Student: This site on Cas2, a bacterial CRISPR-associated endoribonuclease, mixes exposed strand backbone, greasy side chains and charges. How can a minibinder replace the water around all of them at once?

The target is: MDVFVVVTYDIADRARRAEVSSELENYGMRVQRSVFECYLDPDQIDALKESLFAMIDDSADNVRFYFLCRKDRARVSIEGVKLIYRDEDYFMI

The starting binder is: GFDELFEINITFYDKNGKKIDFIFVFDADDKDYEEDKKELLEFIAELIKEHKKGKYKKIEIRVIKVGDDEPDVVEVEVIDKNGNIITFEFELN

Tutor: It needs hydrogen-bond partners, nonpolar cover and countercharges, each in the proper place. Every structure and binding effect here is a computational judgment from a modelled interface, not a measurement. Mutations are in the binder, and each mutant is compared with the current lead, initially the starting design.

Student: Does D30S weaken or strengthen association with the target?

Tutor: Neither, by prediction. Loop residue D30 only grazes target C69, R70 and K71, so it seems to have little to lose. Serine makes no steady contact, and the pose shifts.

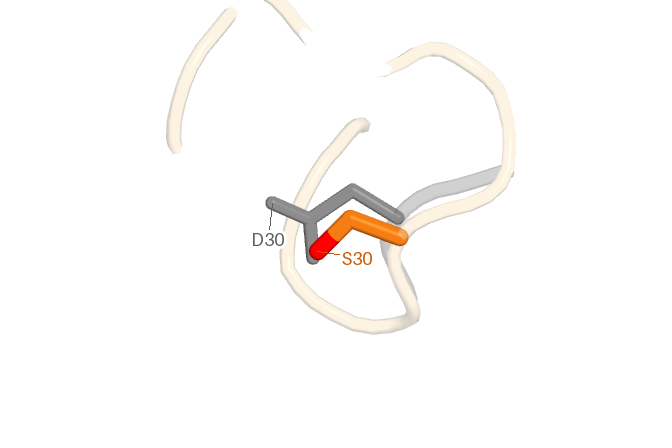
Binder mutation D30S, with no target residue near enough to draw; close-ups show old side chains gray, new ones orange and target residues blue. These views use one predicted model apiece and draw its polar contacts as dashes; a bond that most other predictions lack is treated as absent in the text.

Student: Is I61Y worth synthesizing for tighter binding?

Tutor: No, it is predicted to bind worse. In strand 3, I61 hydrogen-bonds backbone to backbone with target F91 and rests against target I93. Tyrosine keeps neither contact and the pose moves, perhaps because the ring is too bulky.

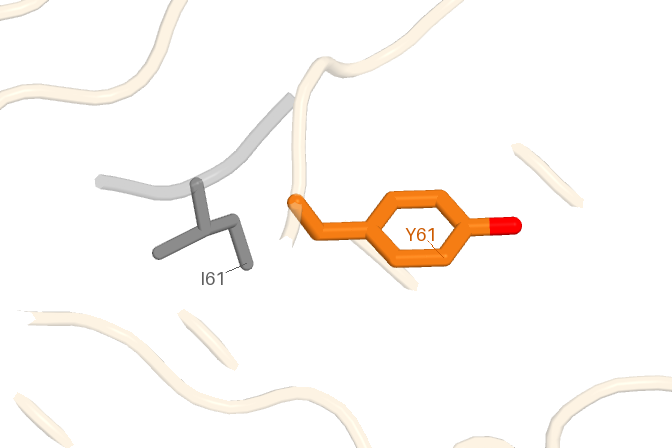
I61Y, with no target residue within drawing range.

Student: Briefly: F24I/Y56M/K58R/R62W and binding?

Tutor: Severely impaired in the prediction, with no reliable pose. Beforehand, F24 in strand 2 touches target F67, loop residue Y56 hydrogen-bonds to target K49 and E50, and strand 3's K58 and R62 meet target M92 and Y90. Losing a ring or a hydroxyl could matter, but no single mutation can be blamed.

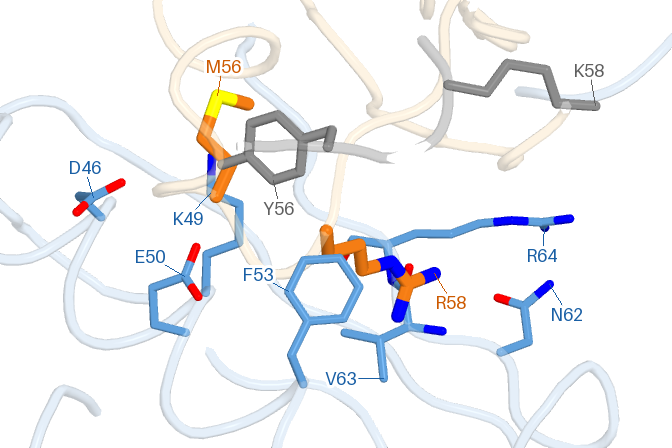
Y56M and K58R near target D46, K49, E50 and F53.

Student: Does E7D/I23F/V66A weaken or strengthen association?

Tutor: It greatly weakens predicted association, leaving the placement uncertain. E7 in strand 1 and loop residue V66 only brush target I84. I23 in strand 2 pairs with the backbone of target F65 and F67 and lies against R64 and Y66. A ring might crowd that pairing, though I23F is not tested alone.

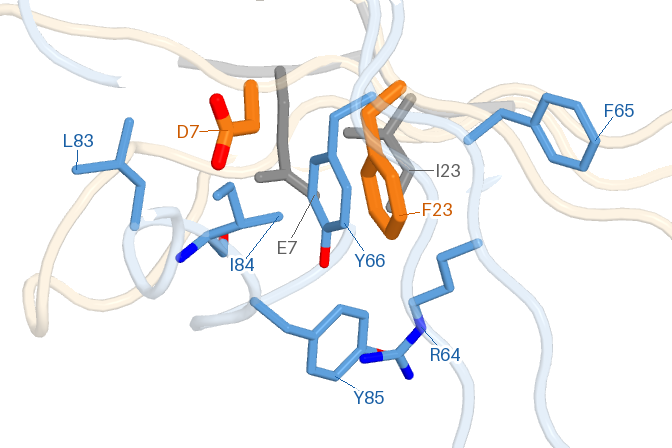
I23F and E7D near target R64, F65, Y66 and I84.

Student: Is F2L/E7Y/Y56K worth making?

Tutor: No, binding is expected to be far worse, and no dependable complex emerges. Loop residue F2 has no steady contact and E7 hardly any. Replacing Y56 with lysine could bring a positive charge beside target K49, one possible cause among these changes.

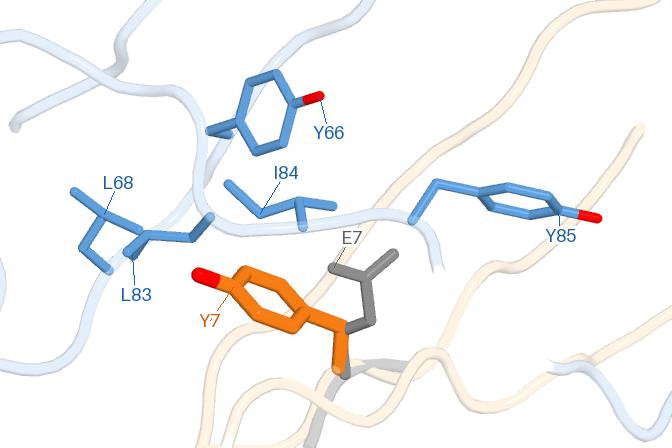
E7Y near target Y66, L68 and I84.

Student: Briefly: F12I/F22W/I64W/F90S and binding?

Tutor: Heavily impaired in the model, which cannot place the binder confidently. F12 in strand 1 covers target F53, and F22 in strand 2 fits among target I45, K49, F65 and F67. I64 in strand 3 meets target Y85, R86 and E88; F90 in strand 5 meets target F91. Resizing so many nonpolar side chains may spoil the fit or the fold.

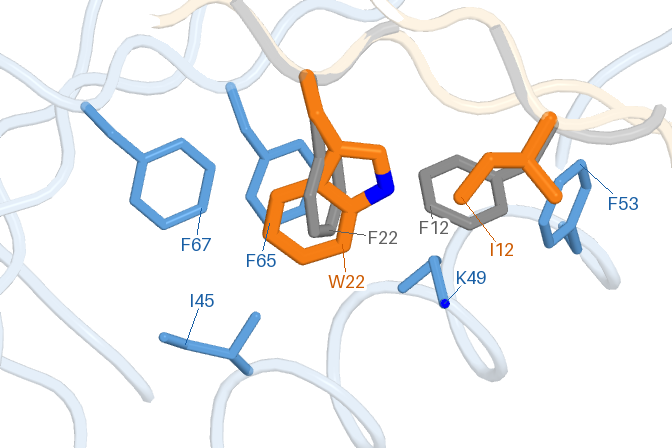
F22W and F12I near target I45, K49, F53, F65 and F67.

Student: Does D14N/K55I/V66K weaken or strengthen association?

Tutor: The prediction is much weaker association, with no trustworthy pose. D14 in strand 1 touches target F53, and V66 is peripheral. Loop residue K55 forms salt bridges with target D46 and E50, which isoleucine cannot do. That is a plausible cost, although not isolated.

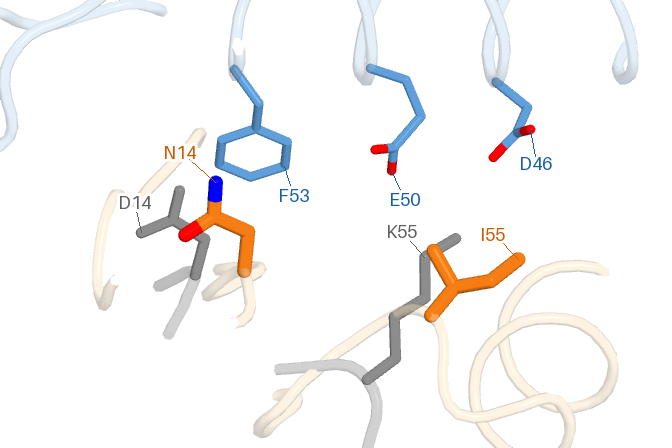
K55I and D14N near target D46, E50 and F53.

Student: Would F24L/D29I/D30E/K58F be worth synthesizing?

Tutor: No, predicted binding is far worse and the docking unresolved. Loop residues D29 and D30 make little or no contact. F24 loses the ring that meets target F67, and K58, beside target M92, turns aromatic. Both positions changed in an earlier poor mutant too, but always in company.

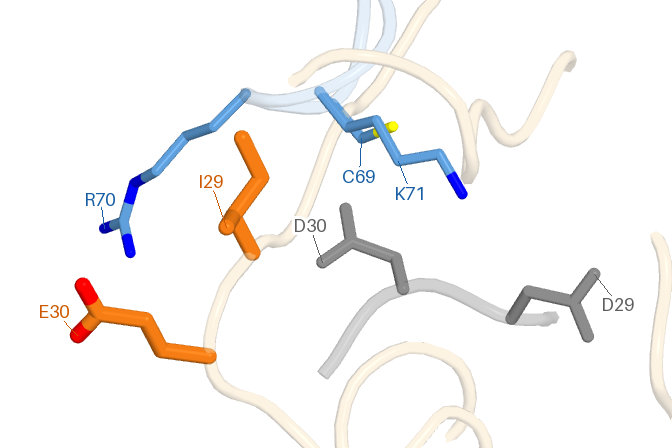
D30E and D29I near target C69, R70 and K71.

Student: Briefly: D30S/V66P/E89K and binding?

Tutor: No appreciable predicted effect. S30 grazes target K71, while P66 and strand 5's K89 give up faint contacts with target I84 and F91. The pose shifts and binder K18 leaves target D58, so these marginal contacts appear expendable.

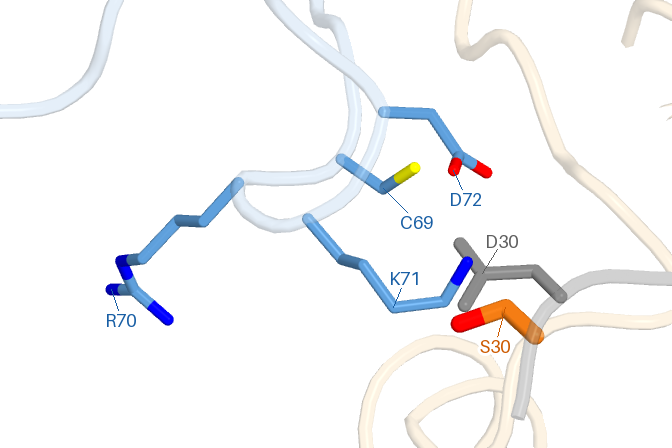
D30S near target C69, R70, K71 and D72.

Student: Does F2L/G17D/D36E/H51A weaken or strengthen association?

Tutor: It strengthens predicted association and becomes the current lead. L2, strand 2's D17 and helix residue A51 make no steady contact, and helix position 36 trades a glancing touch on target C69 for one on R70. The pose shifts: binder Y33, E39 and F43 now meet target K71, M1 and P42, respectively, while I61 loses its backbone bond to target F91. The repositioning may help, but no one mutation earns the credit.

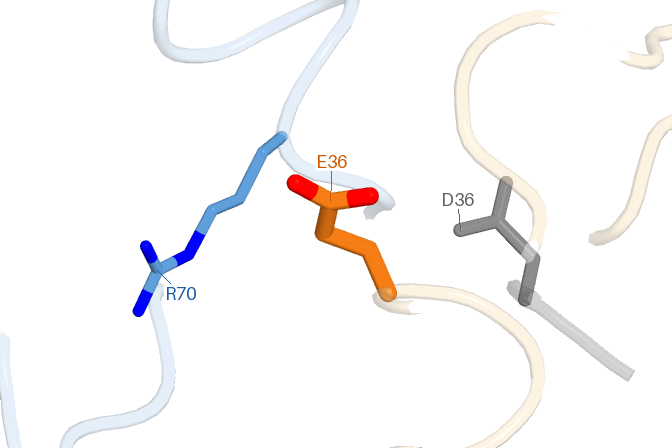
D36E beside target R70.

Student: Is L40K worth synthesizing?

Tutor: Yes, likely so: predicted binding improves, and it becomes the current lead. In the helix, L40 merely skims target V3, F67, L68 and C69. Lysine hydrogen-bonds to the backbone of target F67 and L68, probably because its long chain delivers an amino group to carbonyls that leucine cannot satisfy. Binder D32 also gains a salt bridge with target R70 and D27 settles against target K71, while the Y33 and E39 contacts go.

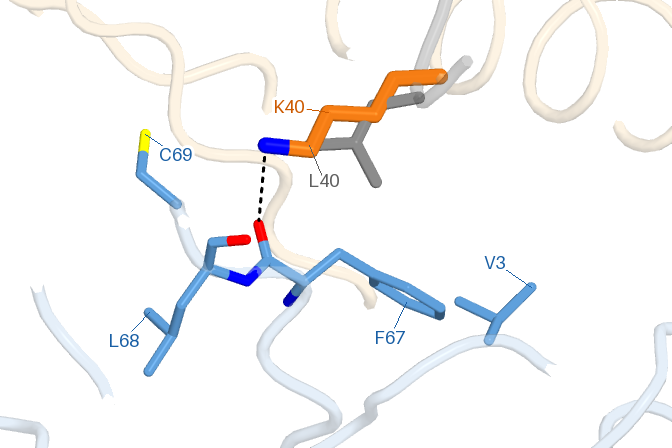
L40K near target V3, F67, L68 and C69.

Student: Briefly: K19R/D32P/E36I/F43W and binding?

Tutor: Sharply impaired, by prediction, with no credible pose. K19 in strand 2 is marginal, but loop residue D32 and helix residue E36 both form salt bridges with target R70, and helix residue F43 nestles against target P42, I45 and F67. Removing both acids while enlarging that ring may be too much together.

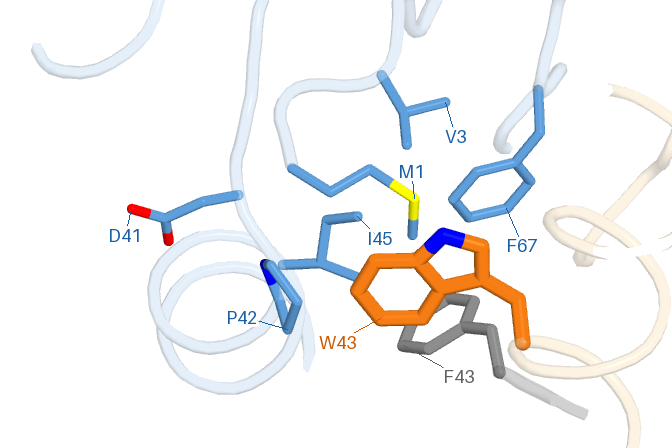
F43W near target P42, I45 and F67.

Student: Does D30S weaken or strengthen association in this background?

Tutor: Neither, in the model. Aspartate brushes target C69, R70 and K71, and serine still brushes C69 and K71. The charge seems to add little here.

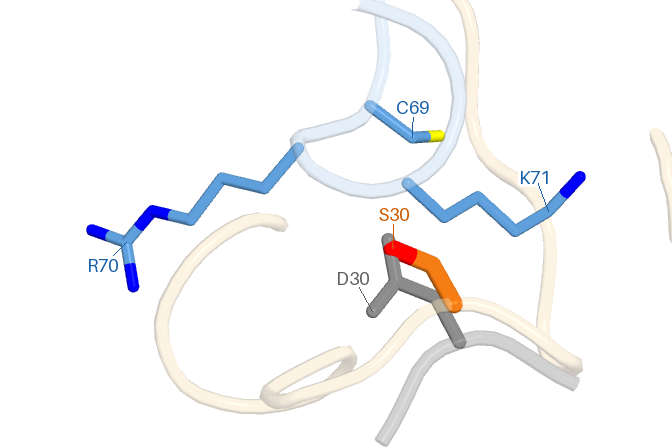
D30S beside target C69, R70 and K71.

Student: Is F22M/I23Q/F24W/E35L worth making?

Tutor: No, it is expected to bind far worse, and its position is undetermined. E35 in the helix scarcely reaches target R70. The other mutations rewrite the stretch of strand 2 lying against target I45, K49 and R64 through F67, plausibly disturbing both its packing and its backbone pairing.

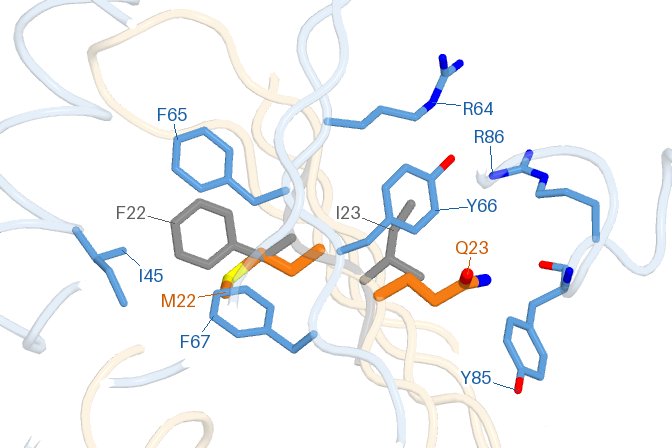
I23Q and F22M near target I45, R64, F65, Y66 and F67.

Student: Briefly: N16E and binding?

Tutor: Essentially no computed effect. Loop residue N16 just reaches target D58, and glutamate makes no steady contact, so the added charge probably stays in water.

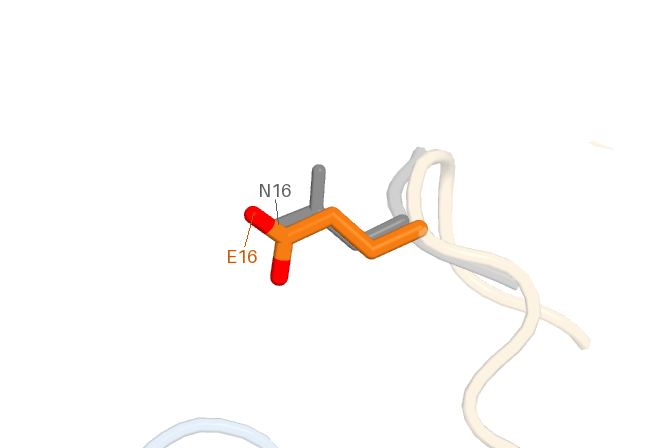
N16E, with no target residue close enough to show.

Student: Does I20Q/I23A/I64R weaken or strengthen association?

Tutor: It weakens predicted association drastically, and no firm pose remains. I20 in strand 2 sits among target K49, L52, F53, I56, V63 and F65, a largely greasy pocket where an amide should be costly to bury. Alanine also offers target R64 and Y66 less surface than I23, while I64 has no steady contact in the current lead. Their separate effects are unknown.

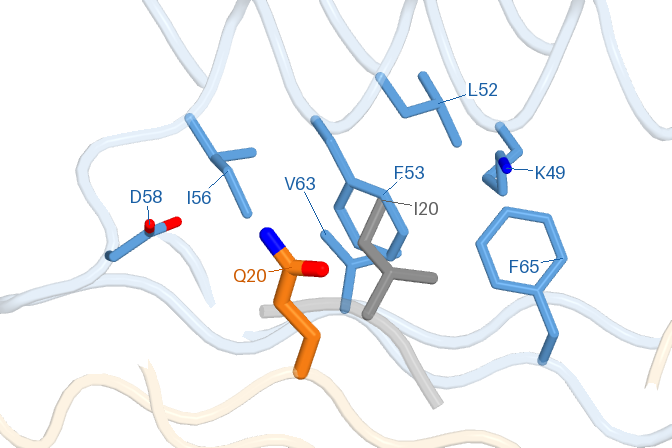
I20Q near target L52, F53, I56, V63 and F65.

Student: Is D21E worth synthesizing?

Tutor: Probably not; predicted binding looks unchanged. Either acid at this strand 2 position pairs with the backbone of target V63 and F65 and forms a salt bridge with R64, so the extra length appears tolerated. Binder D30 gains contact with target C69, without evident benefit.

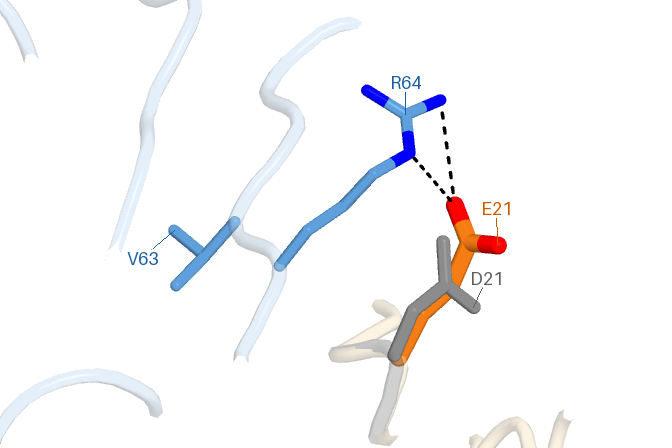
D21E beside target V63 and R64.

Student: Briefly: N9V/D14G/E36D/V76L and binding?

Tutor: About the same, by prediction. Positions 9 and 76, in strands 1 and 4, stay clear of the target, and G14 barely reaches target F53. The shorter D36 still touches target R70 but loses its salt bridge and hydrogen bond. Binder F12, K18 and D27 lose contacts too; the contacts do not explain why this costs so little.

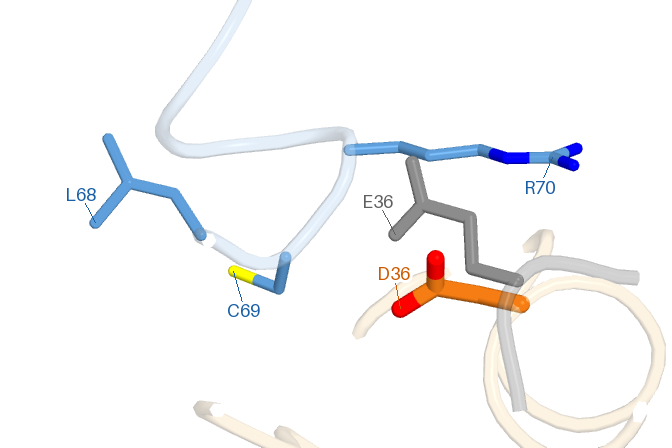
E36D near target L68, C69 and R70.

Student: Does D14N/D32Y/V66L weaken or strengthen association?

Tutor: It strengthens predicted association and becomes the current lead. N14 still touches target F53, and L66 makes no steady contact. Y32 lies against target R70 without the old salt bridge; aromatic rings can suit arginine's flat face, but this mutation is not isolated. Binder D30 gains target C69, yet K18 loses a hydrogen bond to target F53, K55 loses target E50, and binder E50 approaches the like-charged target D46. The contacts leave the gain partly unexplained.

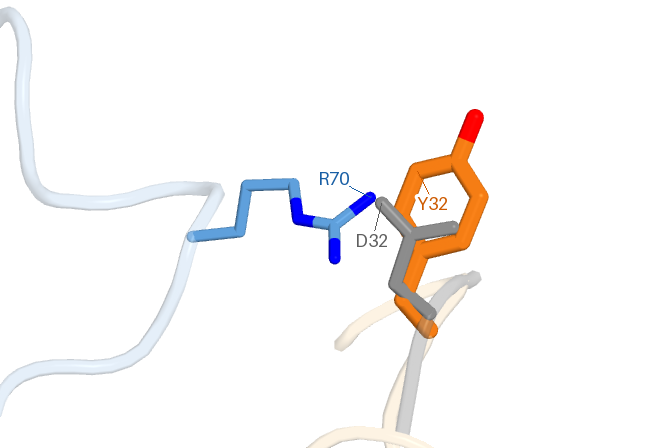
D32Y beside target R70.

Student: Which design is best overall?

Tutor: That one, carrying F2L/D14N/G17D/D32Y/D36E/L40K/H51A/V66L. It has a confidently modelled interface and is predicted to bind far better than the start.

Its sequence is: GLDELFEINITFYNKNDKKIDFIFVFDADDKYYEEEKKEKLEFIAELIKEAKKGKYKKIEIRVIKLGDDEPDVVEVEVIDKNGNIITFEFELN

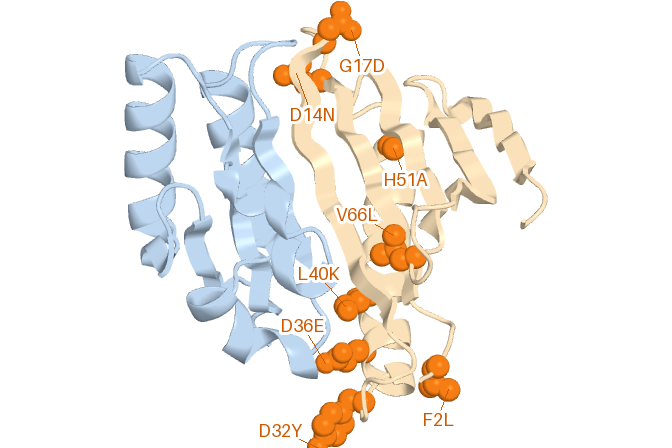
The whole final complex, target pale blue and binder pale orange, with side chains that differ from the start as orange spheres.

Student: So what does this target want from a binder?

Tutor: The predictions favor an edge strand whose positions 21, 23 and 25 pair with the backbone of target V63, F65 and F67. Around it, they favor nonpolar binder side chains: I20 in the pocket by target L52 and F53, F12 over F53, I23 against Y66, and F22, F24 and F43 around F67.

At the rim, the best-supported choice is binder K40, hydrogen-bonding to the backbone of target F67 and L68. The best design also sets Y32 and E36 against target R70, D27 against K71, K55 against D46 and Y56 against K49. Either acid suits binder position 21, by target R64, while positions 16 and 30 tolerate the changes tried singly.

The predictions disfavor tyrosine at binder position 61 in the starting design, and combinations that resize the nonpolar core, make it polar or strip both acids from around target R70. Those combinations warn about regions without settling which single mutation does the harm.